User: The target is a helix-turn-helix transcriptional regulator from Alistipes, possibly one domain of it.

Target sequence: MRDAELFARIEYLMQTEGVYRQNDLTIERLAERLDTNRTYISRAINQQAGKTFSSYVNSYRIDEAVRRLSDVDDDTPLKALAQTLGYNHLQTFYTSFQSAIGMPPSKYREKLLKLHREHQL

Starting nanobody, numbered sequentially: EVQLVESGGGVVQPGGSLRLSCVASRIAFRYTIMAWYRQTPGNQRDWLATITISGRTKYADSVKGRFTVSRDNAKNTVYLQMNSLRPEDTALYYCRDETLDYWGQGTLVTVSS

Computed backbone of the complex, before any changes:
């Protein structure tokens, strides 16, 4: 019960304030913001989303990356996109994206452009 | 590894309905474009329907109005609702992950009087 209430507050910060975009976000900084501790944050995320803190934050970053990369009118360079999403290094973005999606973000963008041209998707 | 498993095929009379399912094994399903195809012996696979990551759909003229593609990302499943079936709809039906280029093994639909 407390885990669900805390998780809702965490979700609010992610969805409304976009705190996942902060390159210096840590579980400690989130705990300070919510007047709690890292153990409670970690448990709430694990209980409610089945993820570690790191995976949870990356899921938000990857979700926005997919939206931006699938927008045929958005040609933001991958390095700039990674920085906007809160990645300190381009390679971390590539590794996280490939782990989540199954292909590099550059290939994903190319693939979606091709499908758009072929099927007006 | 991505695995796509179709089900729901069977024998149905003309005018009947079937609902096909395709369950994907990867958790990233919500980020993929999914499609349905069908194949008769000796022919190439014919595209039927596509559903995008945002839920937009597109259909081949031959099935428009009769077939509906949908997805349930919580279940990693894409569906093909097939209504008003005709003998010419008899085929092996495949789902495809258009983003990662994976095919299922197919489910047989037979429409016969």
């Amino acid at each position: 019960m407390r885990d669900a209430e805390l998780f809702a507050r965490i979700e609010y910060l992610m969805q409304t304030e976009g705190v996942y975009r902060q390159n210096d976000l840590t579980i400690e900084r989130l705990a300070e913001r919510l007047d709690t501790n890292r153990t409670y944050i970690s448990r709430a995320i694990n209980q409610q989303a089945g993820k570690t803190f790191s995976s949870y934050v990356n899921s938000y970053r990857i979700d926005e990356a997919v939206r931006r990369l699938s927008d045929v009118d958005d040609d933001t360079p991958l390095k700039a996109l990674a920085q906007t999403l809160g990645y300190n290094h381009l390679q971390t973005f590539y590794t996280s994206f490939q782990s989540a999606i199954g292909m590099p973000p550059s290939k994903y963008r190319e693939k979606l452009l091709k499908l758009h041209r072929e099927h007006q998707l | 590894e991505v695995q796509l498993v179709e089900s729901g095929g069977g024998v149905v009379q003309p005018g009947g309905s079937l609902r096909l399912s395709c369950v994907a094994s990867r958790i990233a399903f919500r980020y993929t474009i999914m499609a349905w195809y069908r194949q008769t012996p000796g022919n190439q696979r014919d595209w039927l329907a596509t559903i995008t990551i945002s839920g937009r759909t597109k259909y081949a003229d031959s099935v428009k109005g009769r077939f509906t593609v949908s997805r349930d990302n919580a279940k990693n499943t894409v569906y093909l609702q097939m209504n008003s079936l005709r003998p010419e709809d008899t085929a092996l039906y495949y789902c495809r992950d258009e983003t990662l280029d994976y095919w299922g093994q197919g489910t047989l639909v037979t429409v016969s009087s």

All structures and binding effects here are model predictions, not experimental findings.

What does A28N do in the binder's CDR1?

Expert: Computed binding is about the same. A28 only grazes target A100 and I101, while asparagine hydrogen bonds to the A100 backbone. That bond may just repay the cost of taking the amide out of water. The starting nanobody stays the best design so far.

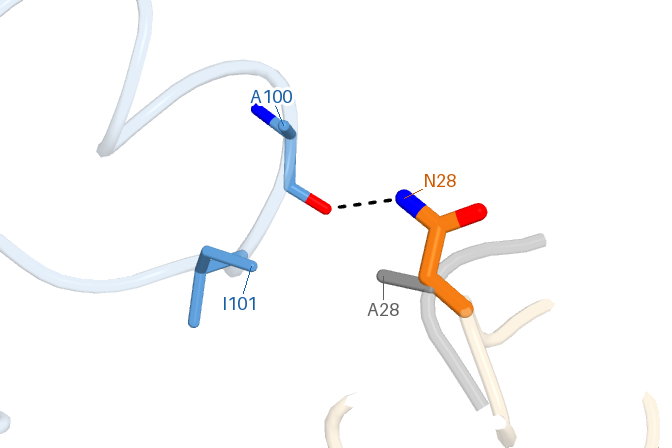
A28N beside target A100 and I101, with the old side chain gray, the new one orange and target residues blue. The close-ups each come from a single predicted structure, whose polar contacts are dashed; a bond that most other predictions lack is treated as absent in the text.

User: What about I33S, also in CDR1?

Expert: It makes little predicted difference and is not kept. Binder I33 rests against L112 and L115 on a target helix. The small, polar serine hardly reaches them, and binder E98 loses its L115 contact too. These losses don't explain the unchanged result.

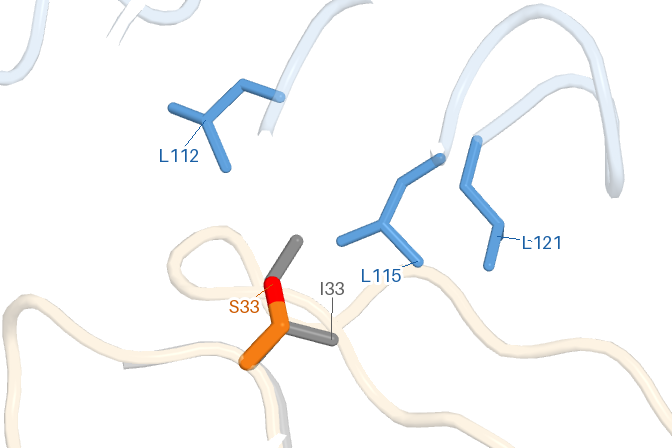
I33S with target L112, L115 and L121.

User: And T99K with D101N in CDR3?

Expert: This mutant is a poorer predicted binder. Binder T99 lies against target Y108, and D101 forms a salt bridge with target K111. The nanobody now sits differently, with K99 brushing target S70 and N101 making no lasting contact. Losing a negative charge and adding a positive one near K111 may both hurt.

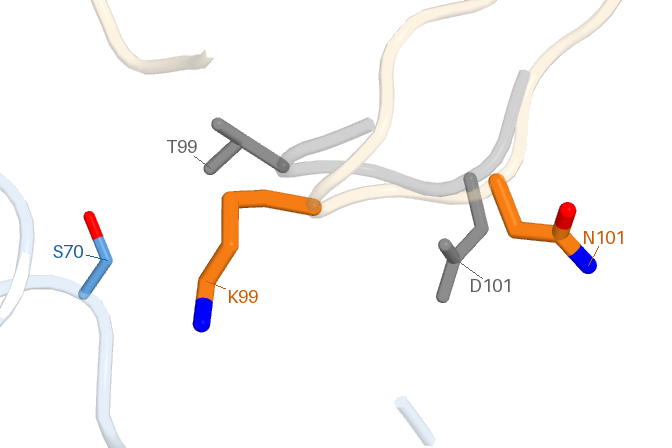
T99K and D101N with target S70, the old binder overlaid on the new pose.

User: How does R30L in CDR1 fare with E98Q in CDR3?

Expert: Computed binding goes down sharply, and no reliable pose emerges. Binder R30 normally forms a salt bridge with target D63, which leucine cannot do, while E98 leans on target L115. The lost bridge is a plausible cause, but neither mutation is tested alone.

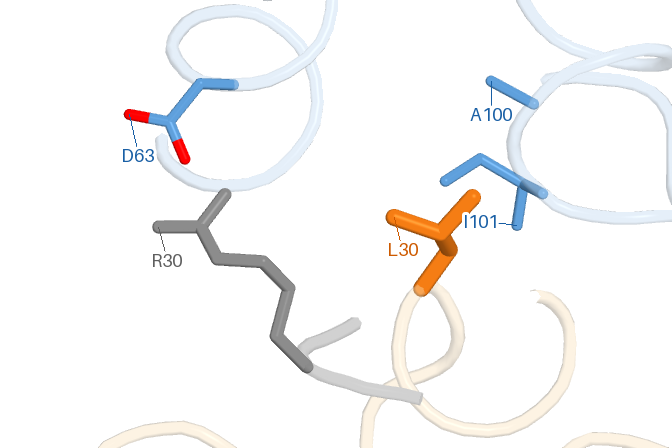
R30L, overlaid on the earlier design's pose, with target D63, A100 and I101.

User: What happens with Y31D in CDR1?

Expert: It is computed to be very unfavorable, leaving the binder's placement uncertain. Binder Y31 nestles against target I62, D63, V66 and I101, and its backbone hydrogen bonds to target Y108. Aspartate probably fails to cover this largely hydrophobic patch, and would put a negative charge near D63.

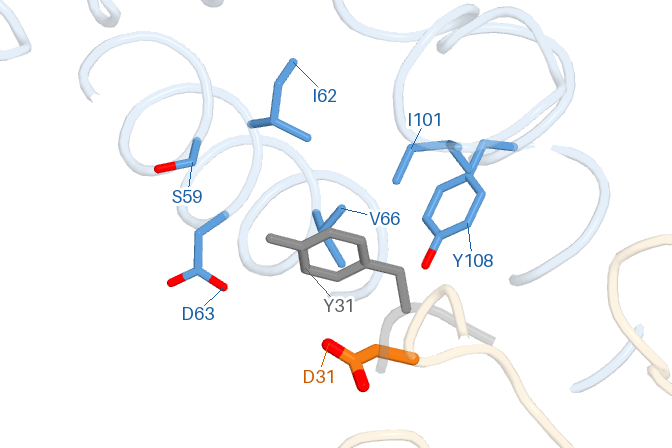
Y31D, overlaid on the earlier design's pose, with target I62, D63, V66, I101 and Y108.

User: What about K58Q in CDR2 with T99D in CDR3?

Expert: The result is a far poorer predicted binder, with no dependable pose. Binder K58 lies along H119 in the target's tail and hydrogen bonds to its backbone, while T99 meets target Y108. Glutamine may fall short of the tail, or aspartate may suit the aromatic surface badly.

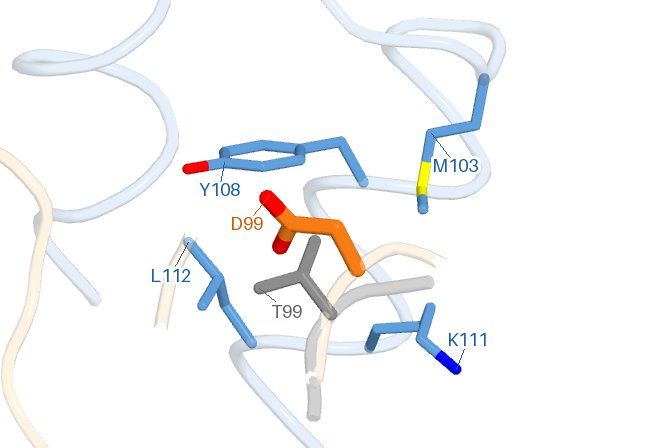
T99D with target M103, Y108, K111 and L112.

User: And I33V in CDR1 with S54K in CDR2?

Expert: Computed binding goes up, making this the best design so far. The smaller valine keeps isoleucine's contact with target L115 but gives up L112. Binder position 54 has no persistent target contact as serine or lysine. The contacts don't account for the gain, and neither mutation can be credited alone.

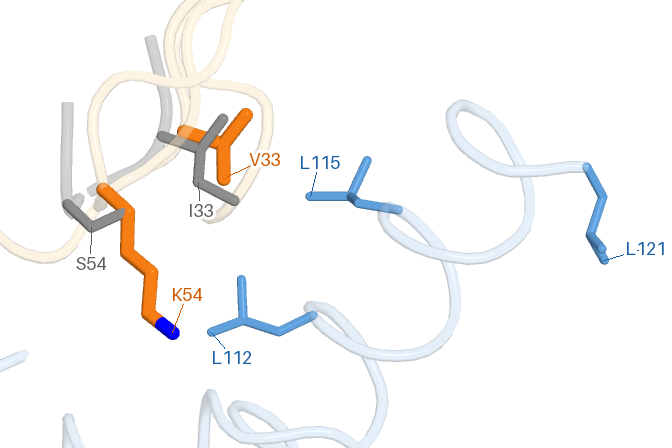
I33V and S54K with target L112, L115 and L121.

User: Building on that, what does Y31L do with R56S in CDR2?

Expert: The pair is computed to be strongly unfavorable, and the complex cannot be placed reliably. In the best design so far, binder Y31 hydrogen bonds to target D63 as well as covering V66 and I101. Leucine is hydrophobic but lacks the ring and hydroxyl. Binder R56 has no regular target contact, so Y31L is the likelier cause.

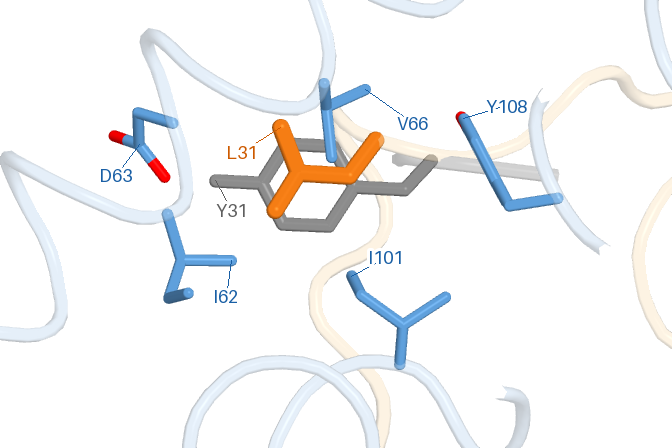
Y31L with target I62, D63, V66, I101 and Y108.

User: What if Y31L comes with R56N instead?

Expert: This too is a much poorer predicted binder with an uncertain pose. Changing the replacement for the unengaged R56 rescues nothing, which again points to the loss of tyrosine's fit against target D63, V66 and I101.

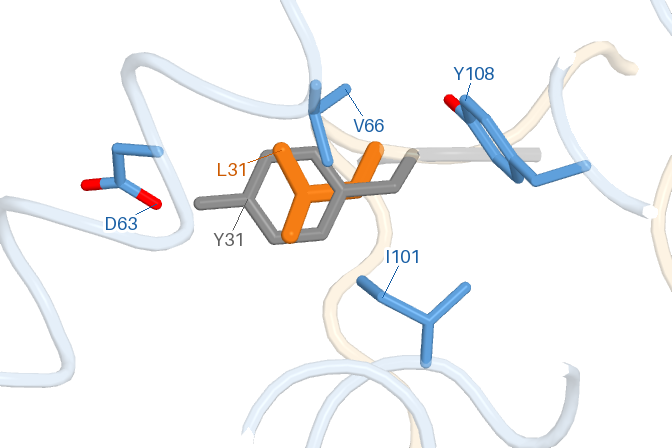
Y31L with target D63, V66, I101 and Y108.

User: How does A28N behave in the best design so far?

Expert: Computed binding holds roughly level, so it is not kept. Alanine's contact with target I101 gives way to a hydrogen bond with the target's A100 backbone, and binder T99 gains contact with target M103. The exchange appears to be even.

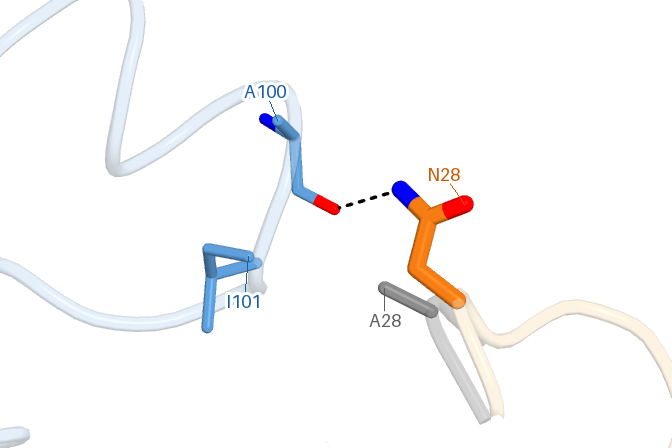
A28N with target A100 and I101.

User: What about L100Y and D101E in CDR3?

Expert: Together they are computed to be unfavorable. Binder L100 rests on M103 in a target loop. Tyrosine keeps that contact, reaches target I101 and hydrogen bonds to its backbone, while glutamate preserves the salt bridge to target K111. The contacts don't explain the decline, though the larger side chains might strain CDR3.

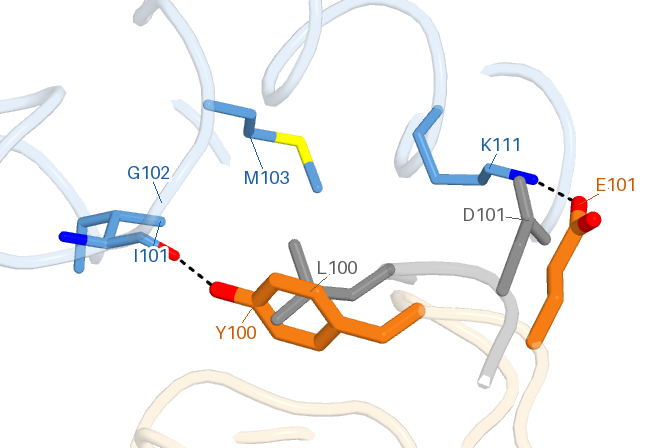
L100Y and D101E with target I101, G102, M103 and K111.

User: And R56S with L100Q?

Expert: This mutant is neither a better nor a poorer predicted binder, and is not kept. Like leucine, Q100 lies against target M103, and it adds a hydrogen bond to the target's I101 backbone. Binder T99 also reaches M103, while position 56 stays unengaged. R56S is tolerated here, further implicating Y31L in their earlier pairing.

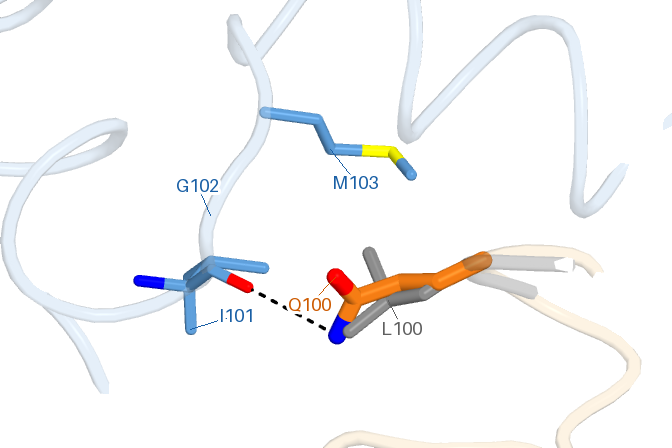
L100Q with target I101, G102 and M103.

User: What does I53L do in CDR2?

Expert: It gives a better predicted binder and becomes the best design so far. Isoleucine sits against target L112, whereas leucine only skims target V66, S70, Y108 and L112. Binder R56 also gains contact with target L121. Moving the side chain's branch point may let CDR2 settle better, though the lighter contacts offer no clear explanation.

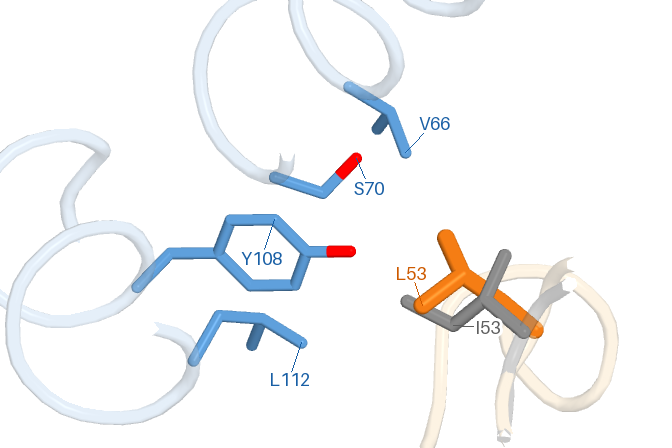
I53L with target V66, S70, Y108 and L112.

User: From there, what about A28N with T52E in CDR2?

Expert: Computed binding goes up, and both mutations join the best design so far. N28 again trades contact with target I101 for a bond to the A100 backbone. Binder T52 touches target L121, whereas E52 hydrogen bonds to target H116. Nearby, binder R56 also bonds to H116, K58 bonds to the target's L115 backbone, and L53 settles against target L112.

Since A28N alone is neutral in earlier designs, this polar network around E52 is the likelier source of the gain, although T52E is never isolated.

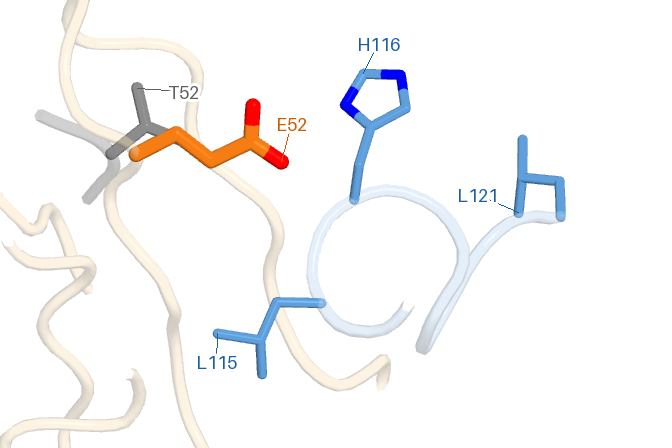
T52E with target L115, H116 and L121.

User: How does R56H fare in that design?

Expert: The mutation is computed to be unfavorable. Binder R56 now lies along target H116 and hydrogen bonds to it and to Q120, while the shorter histidine holds neither. Binder L53 and T99 also lose target L112, and K58 loses its bond to the L115 backbone. Arginine, replaceable earlier, seems to matter once it joins this network.

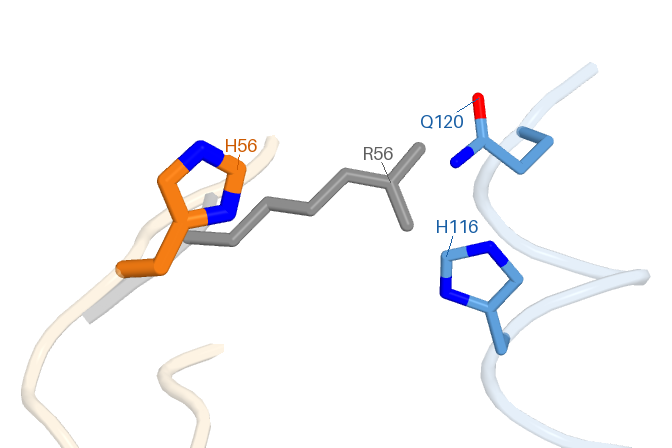
R56H with target H116 and Q120.

User: What about Y31L with D101N?

Expert: Computed binding goes down steeply, with no trustworthy pose. The mutant gives up both the tyrosine that fits against target D63, V66 and I101 and the charge that pairs with target K111. Each mutation appears in earlier unfavorable mutants, so both may contribute.

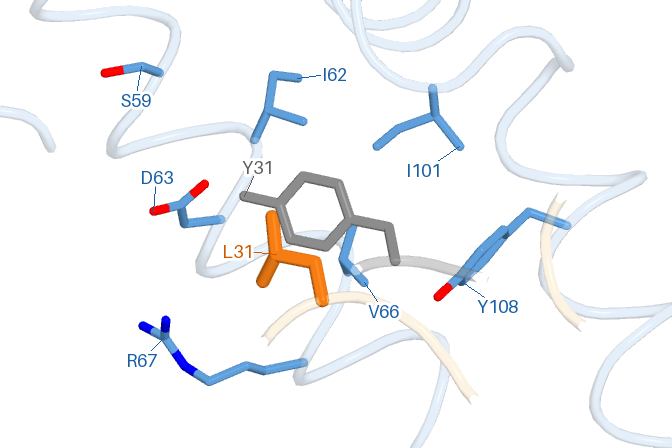
Y31L with target I62, D63, V66, I101 and Y108.

User: And N28S with T99I?

Expert: That makes a poorer predicted binder. S28 only grazes target A100, losing asparagine's backbone bond, while I99 meets target M103, Y108 and L112 just as threonine does. Binder W47 moves from target H119 to Q120, which T50 and K58 also touch. Binder L53 loses target L112, and R56 its bond to H116.

Alanine at 28 does well without the backbone bond, so the disturbed CDR2 contacts may matter more, but the mutations' effects cannot be separated.

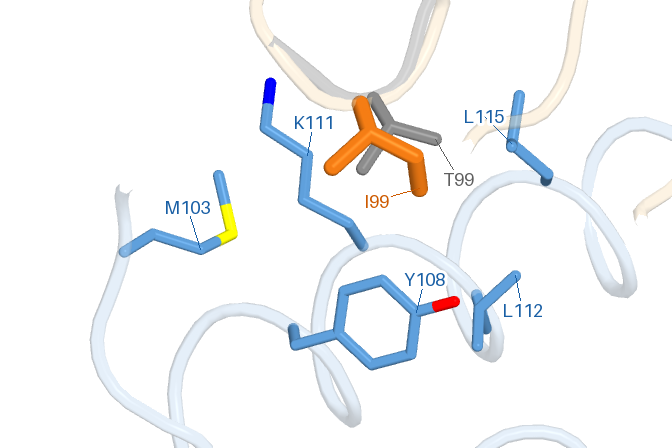
T99I with target M103, Y108, K111, L112 and L115.

User: Which design is best overall, and what does this target want?

Expert: The best carries A28N, I33V, T52E, I53L and S54K. It is a far better predicted binder than the start, with a confidently modelled interface.

Final sequence: EVQLVESGGGVVQPGGSLRLSCVASRINFRYTVMAWYRQTPGNQRDWLATIELKGRTKYADSVKGRFTVSRDNAKNTVYLQMNSLRPEDTALYYCRDETLDYWGQGTLVTVSS

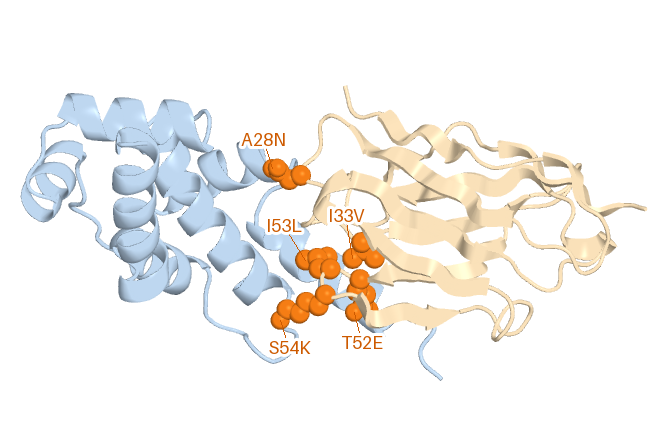
The final complex, with the target pale blue, the binder pale orange and side chains that differ from the start as orange spheres.

In CDR1, the predictions favor Y31, with its ring against target V66 and I101 and a hydrogen bond to D63, alongside R30's salt bridge to D63. Binder position 28 accepts alanine or asparagine, and valine is enough at 33 to meet target L115.

In CDR2, they favor leucine at 53 against target L112, and long polar side chains at the end of that helix: E52 and R56 bonding to target H116, and K58 to the neighboring backbone. In CDR3, they favor a small, neutral T99 against target Y108 and an acidic D101 opposite target K111.

The predictions argue against replacing Y31 or shortening R56 once it engages H116. On the weaker evidence of paired mutations, they also disfavor removing either salt bridge, replacing K58, putting a charge at 99, or enlarging 100 and 101 together. An extra hydrogen bond alone, as at binder 28, need not improve computed binding.